The target is a PadR family transcriptional regulator from Bacillota, and the sequence shown may be only one domain of it.

Target sequence: MENNLQKHIPLTETMFLVLFTMLEENYGYKVSQDVEEITNGRIILGPGTLYGAINNLNKKGWIKLVNKDNSGKKVYIATDIGRELVSLEIKRMRNLVLKGEKKVKKEEDYE

Starting binder, a 70-residue minibinder: MSPAARRRRSQRSLELMEFIIDMMRDIERAPGGLSPRERRLLRQGSRRLARLFAGADPETRRRVRAYLAQ

Predicted complex (target, then binder):
Amino acid sequence: MENNLQKHIPLTETMFLVLFTMLEENYGYKVSQDVEEITNGRIILGPGTLYGAINNLNKKGWIKLVNKDNSGKKVYIATDIGRELVSLEIKRMRNLVLKGEKKVKKEEDYE
Amino acid sequence: MSPAARRRRSQRSLELMEFIIDMMRDIERAPGGLSPRERRLLRQGSRRLARLFAGADPETRRRVRAYLAQ
């Protein structure tokens, strides 16, 4: 399992954030709001970029459509594969952060 | 371009236009008026929708109009 999914890592920042916001049921506009909140306003996903990300994740089987409400709103949630990819990406990023912090502290000691 | 490729492009364009319409409706339904960021998203969506609609074939335009009437 792990080796099969490792080939998809790293995720782009947009793909990770959208997938992450769908660990619980979520929909288009709310995903954009959640990403903006998570990034403290740095990233505002417009309709085209958001559609592209959702469509790509759905085609890959990393999210799935779970319902349309009465307004026609499509609601998505991460699949088991999608959840595992989020975990793998977090692990990758954590490893780099730990190594980076050690290197930056070393440089500060010599300055 | 093959007829199958034209149909796939038209279907993706329709789906994108429907997605834009849904997102704009969600923004407009929010209570308390529109924030500056929400107004920018509406302008961005409106411009994108207008461009897609102008380039769409007549059948796709009909379907988008029907979707807007819902």

The structures and binding effects described here were all computed, none was measured, and only experiments could confirm them.

The first mutation was Leu16Lys, on the binder's first helix. Leu16 packed against the target's Tyr51. Our model suggested that Leu16Lys enhanced recognition of the target, and the mutation was kept. Lys16 still lay against Tyr51, while the neighboring binder residue Phe19 lost its contact with the target's Pro47. The contacts do not account for the gain; a longer, more flexible side chain may simply have suited this spot better.

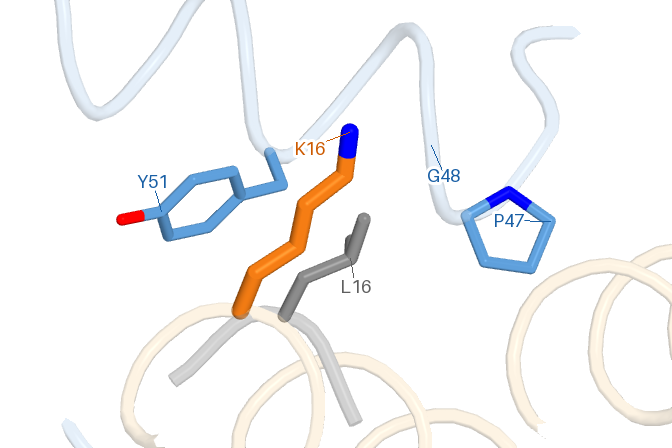
Leu16Lys, with the old side chain in gray, the new one in orange and target residues Pro47, Gly48 and Tyr51 in blue. Each close-up shows one of several predicted models, with close polar atoms joined by dashes; only those that persist from model to model count as bonds in the text.

The second variant, Ile20Trp/Arg48Gln, changed the first and second helices together. Ile20 packed on the target's Pro47, and Arg48 made only marginal contact with the target's Gly48. The double variant was predicted to bind the target far less strongly than the working design, so neither mutation was carried forward. Trp20 still packed on Pro47, but Gln48 had no lasting contact and the binder's Leu41 came away from the target's Ile44. The bulk of tryptophan may have been hard to accommodate, though the pair cannot be separated.

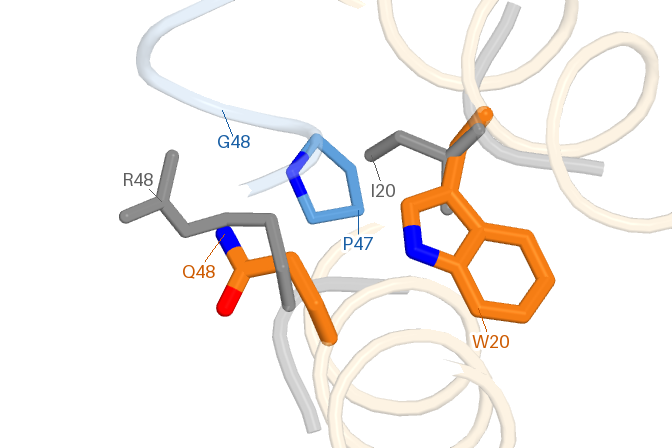
Ile20Trp/Arg48Gln, drawn with target residues Pro47 and Gly48.

Phe19Ser came next, in the middle of the first helix. In the working design, Phe19 packed against Gly28, Leu50, Tyr51 and Ile54 of the target. When binding was assessed for this variant, it was predicted to be far weaker than that of the working design, and Phe19 was retained. The model could not place the serine variant reliably on the target. Serine is small and polar, so the likely cause was the loss of a large nonpolar surface.

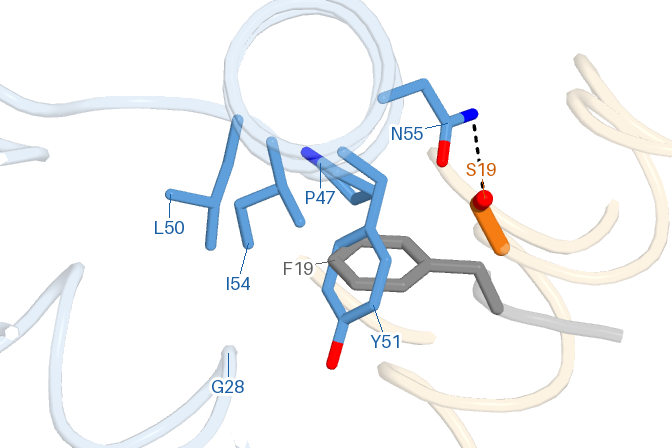
Phe19Ser, drawn with target residues Gly28, Pro47, Leu50, Tyr51, Ile54 and Asn55.

The same position was then tested with Phe19Trp, replacing one aromatic side chain with a larger one. The starting contacts were again those to Gly28, Leu50, Tyr51 and Ile54. With this mutation, the binder's affinity for the target was predicted to fall sharply, and the variant was dropped. Trp19 kept its contacts with Gly28, Tyr51 and Ile54 but lost Leu50. The site probably had little room for the extra bulk.

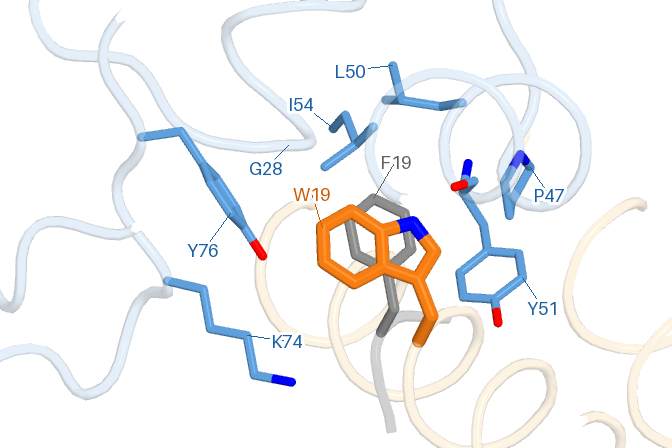
Phe19Trp, drawn with target residues Gly28, Pro47, Leu50, Tyr51, Ile54, Lys74 and Tyr76.

Arg12Glu reversed a charge near the start of the first helix. Arg12 had made only slight contact with the target's Tyr51 and Lys59. Compared with the working design, Arg12Glu was predicted to enhance affinity for the target, and Glu12 was carried forward. It formed a salt bridge with Lys59. An acidic side chain probably suited this basic neighbor better than arginine, which carries the same charge as lysine.

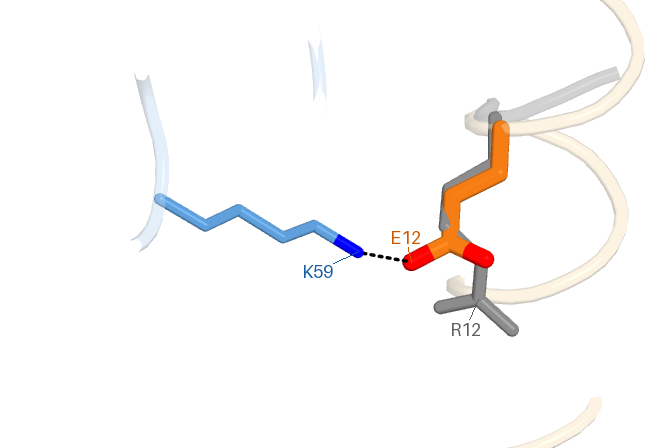
Arg12Glu, drawn with target residue Lys59.

On the second helix, Leu41Ile exchanged one nonpolar side chain for another of the same size but different shape. Leu41 packed on the target's Ile44. Our model suggested that Leu41Ile hindered recognition of the target, and leucine stayed in place. Ile41 packed on Pro47 instead of Ile44. Since polarity was unchanged, the altered shape of the side chain was the likeliest cause.

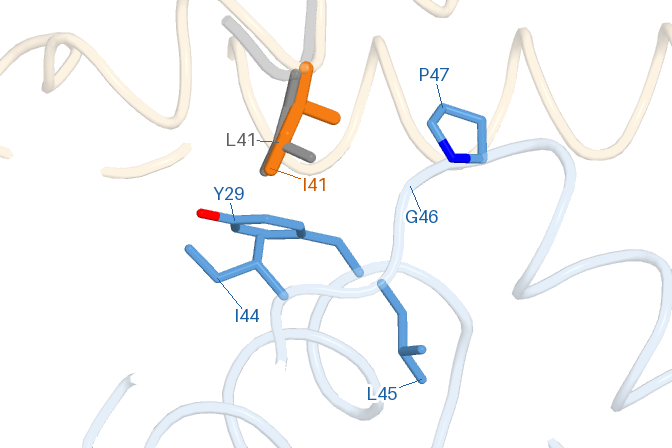
Leu41Ile, drawn with target residues Tyr29, Ile44, Leu45, Gly46 and Pro47.

Met23Phe placed an aromatic ring on the first helix, one turn beyond Phe19. Met23 packed on the target's Tyr29, Pro47 and Leu50. This variant was predicted to bind the target more strongly than the working design, and Phe23 was kept. It held all three contacts and added Gly28 and Ser32. The broad, nonpolar ring probably covered more of this surface than methionine had.

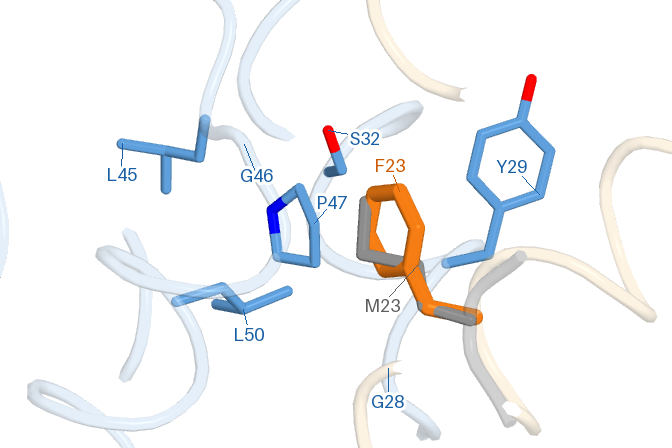
Met23Phe, drawn with target residues Gly28, Tyr29, Ser32, Leu45, Gly46, Pro47 and Leu50.

Phe19Tyr/Arg29Asn brought two mutations to the first helix. Phe19 now packed on Gly28, Pro47, Leu50, Tyr51 and Ile54 of the target, while Arg29 only grazed the target's Ser71. When binding was assessed for this double variant, it was predicted to be far weaker than that of the working design, and both mutations were discarded. Tyr19 lost Pro47 and Asn29 lost its slight contact, although the side chain of the binder's Asp26 gained a hydrogen bond to the backbone of the target's Tyr29. Tyrosine's added hydroxyl may have been unwelcome in a largely nonpolar site, but the share due to Arg29Asn is unknown.

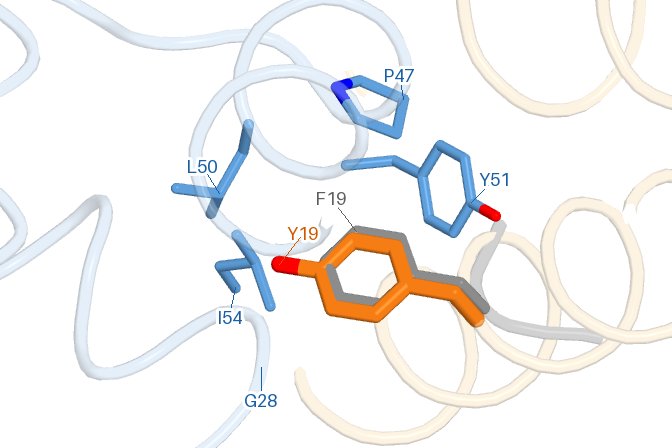
Phe19Tyr from the Phe19Tyr/Arg29Asn variant, drawn with target residues Gly28, Pro47, Leu50, Tyr51 and Ile54.

Phe19Ile tested a smaller side chain that was still nonpolar, in place of the phenylalanine that touched Gly28, Pro47, Leu50, Tyr51 and Ile54. With this mutation, the binder's affinity for the target was predicted to fall sharply, and Phe19 remained. Ile19 reached only Tyr51 and Ile54. Elsewhere the binder's Glu18 gained a salt bridge with the target's Lys74, and Phe23 gained a contact with Gly46. These additions evidently did not make up for the lost aromatic surface.

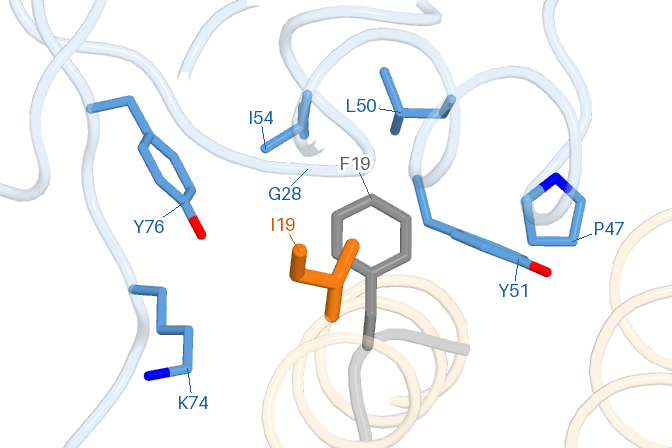
Phe19Ile, drawn with target residues Gly28, Pro47, Leu50, Tyr51, Ile54, Lys74 and Tyr76.

Lys16Met returned to the first position changed, removing the charge but keeping a long, flexible side chain. Lys16 packed on the target's Tyr51. Compared with the working design, Lys16Met was predicted to roughly preserve affinity for the target, and lysine was retained. Met16 packed on Tyr51 and also on Gly48. The similar result suggests that the positive charge itself mattered little here.

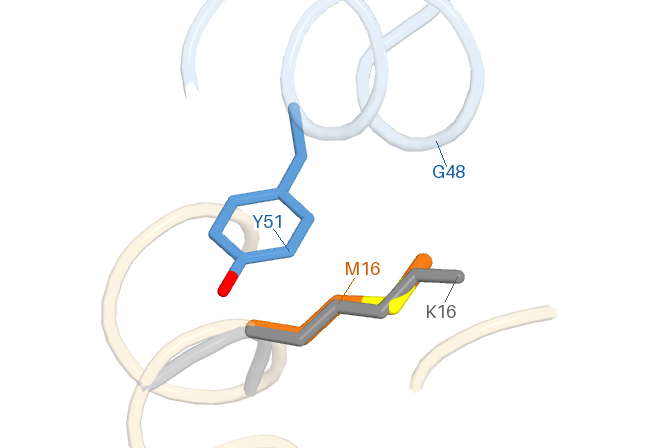
Lys16Met, drawn with target residues Gly48 and Tyr51.

Glu12Gly/Phe19Arg altered two first-helix positions at once. Glu12 held the salt bridge with the target's Lys59, and Phe19 packed on Gly28, Pro47, Leu50, Tyr51 and Ile54. Our model suggested that Glu12Gly/Phe19Arg greatly hindered recognition of the target, and the variant was rejected. No reliable placement on the target emerged, so there were no new contacts to interpret. Replacing an aromatic ring with a charged chain, and removing an acidic partner for Lys59, could each have contributed.

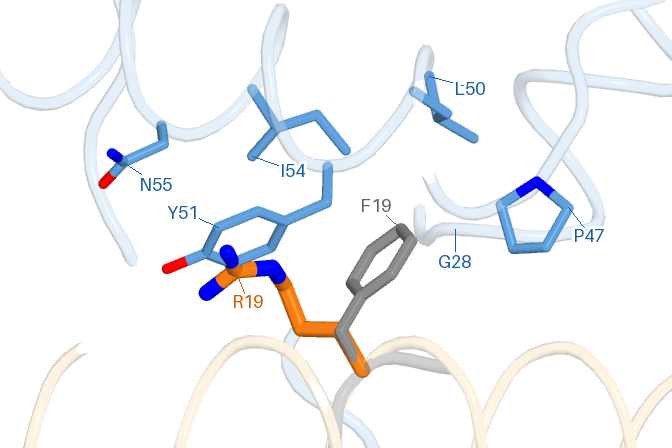
Phe19Arg from the Glu12Gly/Phe19Arg variant, laid onto the earlier design's pose, with target residues Gly28, Pro47, Leu50, Tyr51, Ile54 and Asn55.

Gly45Phe introduced a large side chain on the second helix, where Gly45 sat lightly against the target's Pro47. This variant was predicted to bind the target far less strongly than the working design, and glycine was kept. Phe45 packed on Pro47, but the binder's Arg37 lost its packing on Glu36 and Leu41 lost Ile44. The added bulk probably disturbed the neighboring contacts of this helix.

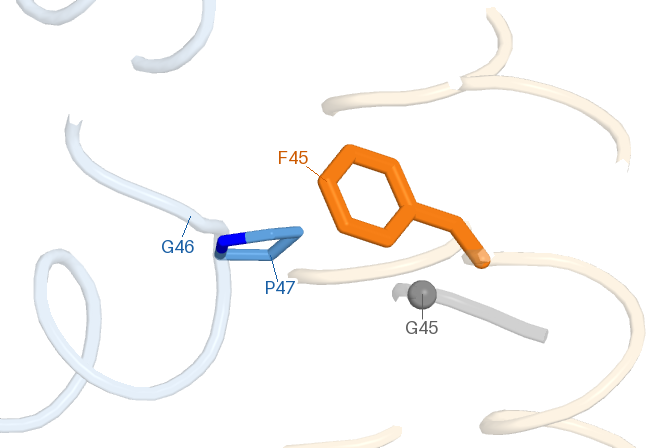
Gly45Phe, drawn with target residues Gly46 and Pro47.

Glu12Arg/Phe23Glu restored the original arginine at position 12 and put an acid at position 23. Glu12 was paired with the target's Lys59, while Phe23 packed on Gly28, Tyr29, Ser32, Pro47 and Leu50. When binding was assessed for this double variant, it was predicted to be far weaker than that of the working design, and neither mutation was carried forward. Arg12 made only slight contact with Tyr51 and Lys59. Glu23 kept Pro47 and its side chain hydrogen-bonded to the backbone of Gly48, but the binder's Asp26 lost its salt bridge with Lys73. Charge at a largely nonpolar site may have been costly, although this pair alone could not apportion the loss.

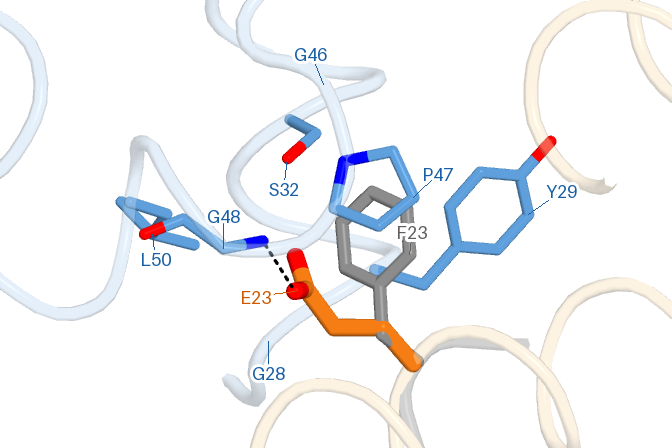
Phe23Glu from the Glu12Arg/Phe23Glu variant, drawn with target residues Gly28, Tyr29, Ser32, Gly46, Pro47, Gly48 and Leu50.

Glu38Met, on the second helix, replaced an acidic side chain that hydrogen-bonded to the target's Tyr29. With this mutation, the binder's affinity for the target was predicted to hold about steady, and Glu38 stayed. Met38 only brushed Tyr29, while the binder's Asp26 gained packing on Lys73. The lost hydrogen bond seems to have contributed little overall.

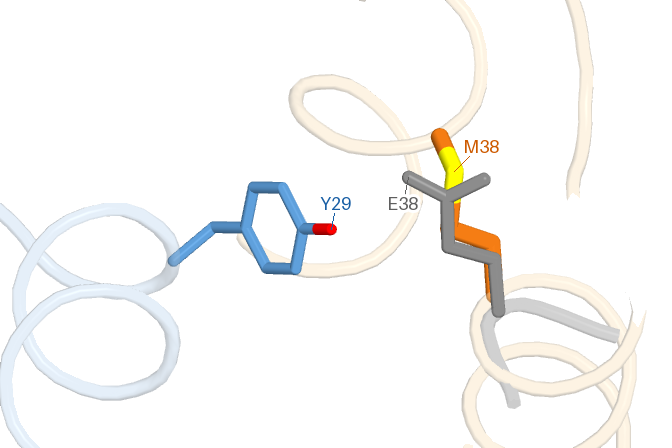
Glu38Met, drawn with target residue Tyr29.

Phe23Leu/Gly45Leu combined a smaller nonpolar side chain on the first helix with a larger one on the second. Phe23 packed on Gly28, Tyr29, Ser32, Pro47 and Leu50, and Gly45 lightly touched Pro47. Compared with the working design, the double variant was predicted to reduce affinity for the target greatly, and it was set aside. Leu23 retained only Tyr29 and Pro47. Leu45 packed on Pro47, but Phe19 and Ile20 both lost that residue; a new salt bridge between the binder's Asp22 and the target's Lys74 did not compensate. Lost aromatic surface and added bulk are both plausible causes.

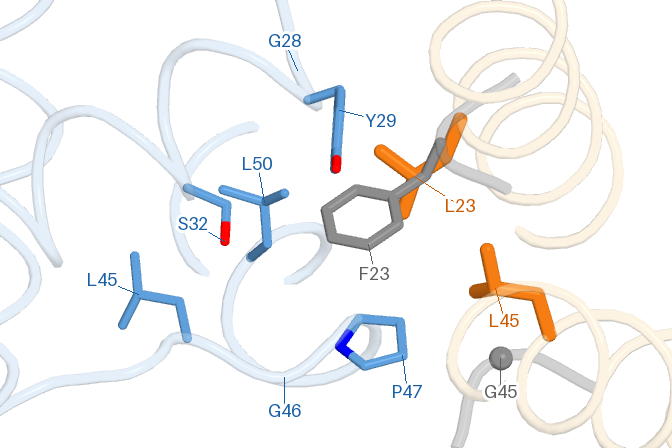
Phe23Leu/Gly45Leu, drawn with target residues Gly28, Tyr29, Ser32, Leu45, Gly46, Pro47 and Leu50.

Phe23Glu was then tested alone, with Glu12 left in place. It replaced the same ring, packed on Gly28, Tyr29, Ser32, Pro47 and Leu50. Our model suggested that Phe23Glu by itself greatly hindered recognition of the target, and Phe23 was retained. Glu23 touched only Pro47, and Phe19 lost its own contact with that residue. An acidic side chain was probably a poor substitute for a nonpolar ring here, with or without the change at position 12.

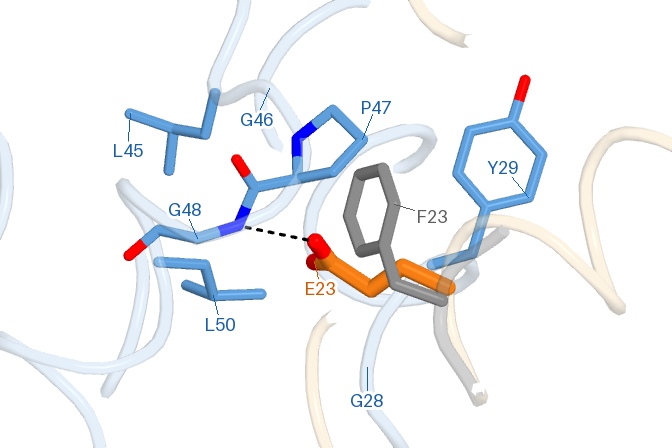
Phe23Glu, drawn with target residues Gly28, Tyr29, Leu45, Gly46, Pro47, Gly48 and Leu50.

Arg37Lys/Arg48Leu changed two second-helix positions. Arg37 packed on the target's Glu36 and Ile44 and formed a salt bridge with Glu36, whereas Arg48 had only a slight contact with Gly48. The double variant was predicted to bind the target more strongly than the working design, and both mutations were carried forward. Lys37 preserved all of arginine's contacts, including the salt bridge, and Leu48 still only skimmed Gly48. The contacts therefore do not explain the gain, nor do they show which mutation was responsible.

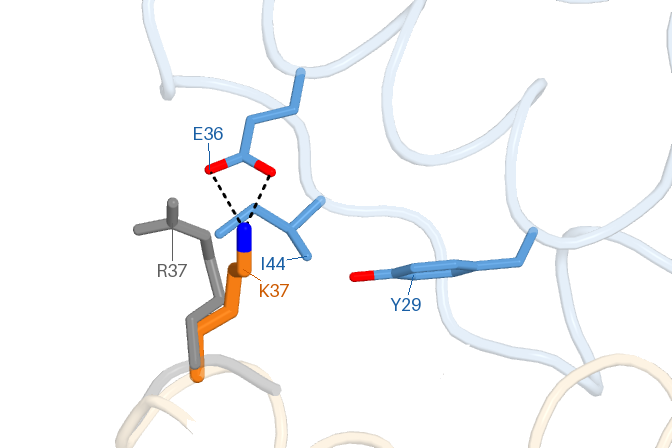
Arg37Lys from the Arg37Lys/Arg48Leu variant, drawn with target residues Tyr29, Glu36 and Ile44.

Ile27Tyr/Tyr67Thr was the last variant, spanning the first and third helices. Ile27 packed on the target's Tyr29, and Tyr67 lightly touched Gly72. When binding was assessed for this variant, it was predicted to be weaker than that of the working design, and both original residues stayed. Tyr27 kept Tyr29 and added hydrogen bonds to Ser32 and Gln33, but Thr67 lost its slight contact and the binder's Lys37 lost its packing on Glu36. The new polar contacts may not have repaid the disturbance elsewhere, though the two mutations were not tested apart.

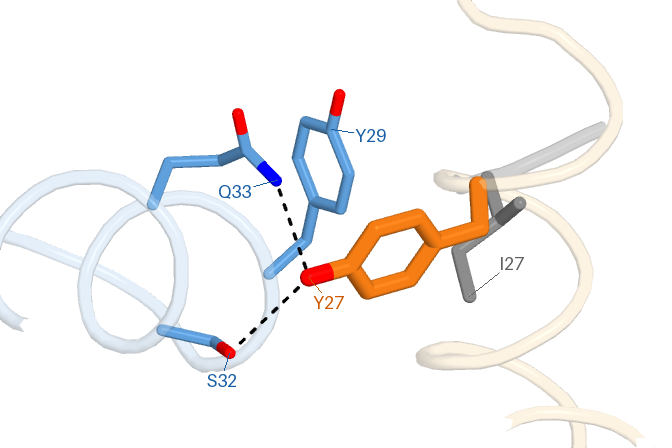
Ile27Tyr from the Ile27Tyr/Tyr67Thr variant, drawn with target residues Tyr29, Ser32 and Gln33.

The best design overall was therefore the one carrying Arg12Glu, Leu16Lys, Met23Phe, Arg37Lys and Arg48Leu, and it was predicted to bind far more strongly than the starting binder.

Final binder: MSPAARRRRSQESLEKMEFIIDFMRDIERAPGGLSPKERRLLRQGSRLLARLFAGADPETRRRVRAYLAQ

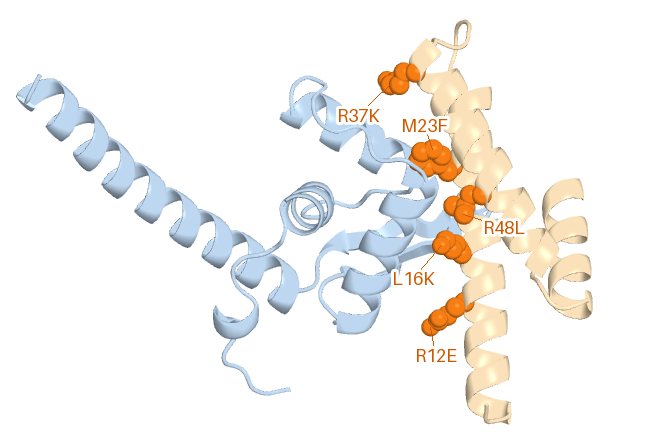
The whole final complex, with the target in pale blue, the binder in pale orange and the side chains that differ from the start as orange spheres.

Taken together, the predictions favor a binder whose first helix presents two phenylalanines to the target. Phe19 packs on Gly28, Pro47, Leu50, Tyr51 and Ile54, and no replacement was tolerated in the model: serine, tryptophan and isoleucine each failed alone, while tyrosine and arginine failed alongside other mutations. Phe23 covers Tyr29, Ser32, Pro47 and Leu50. There, phenylalanine was favored over methionine, and glutamate was strongly disfavored even alone; leucine was tested only with a second mutation.

Around this nonpolar center, the predictions favor charges that complement the target: an acid at position 12 for Lys59, Asp26 for Lys73, and a base at position 37 for Glu36. Position 16 seems to want a long, flexible side chain against Tyr51, with or without a charge. Leucine is preferred to isoleucine at position 41, where it meets Ile44, and position 45 is best left as glycine, since phenylalanine there was predicted to be harmful. Position 38 appears tolerant, and the separate value of Leu48 remains unresolved. Above all, the predictions advise against putting polar or charged groups in place of the two central rings, and against counting a new hydrogen bond or salt bridge as a gain when packing is lost elsewhere.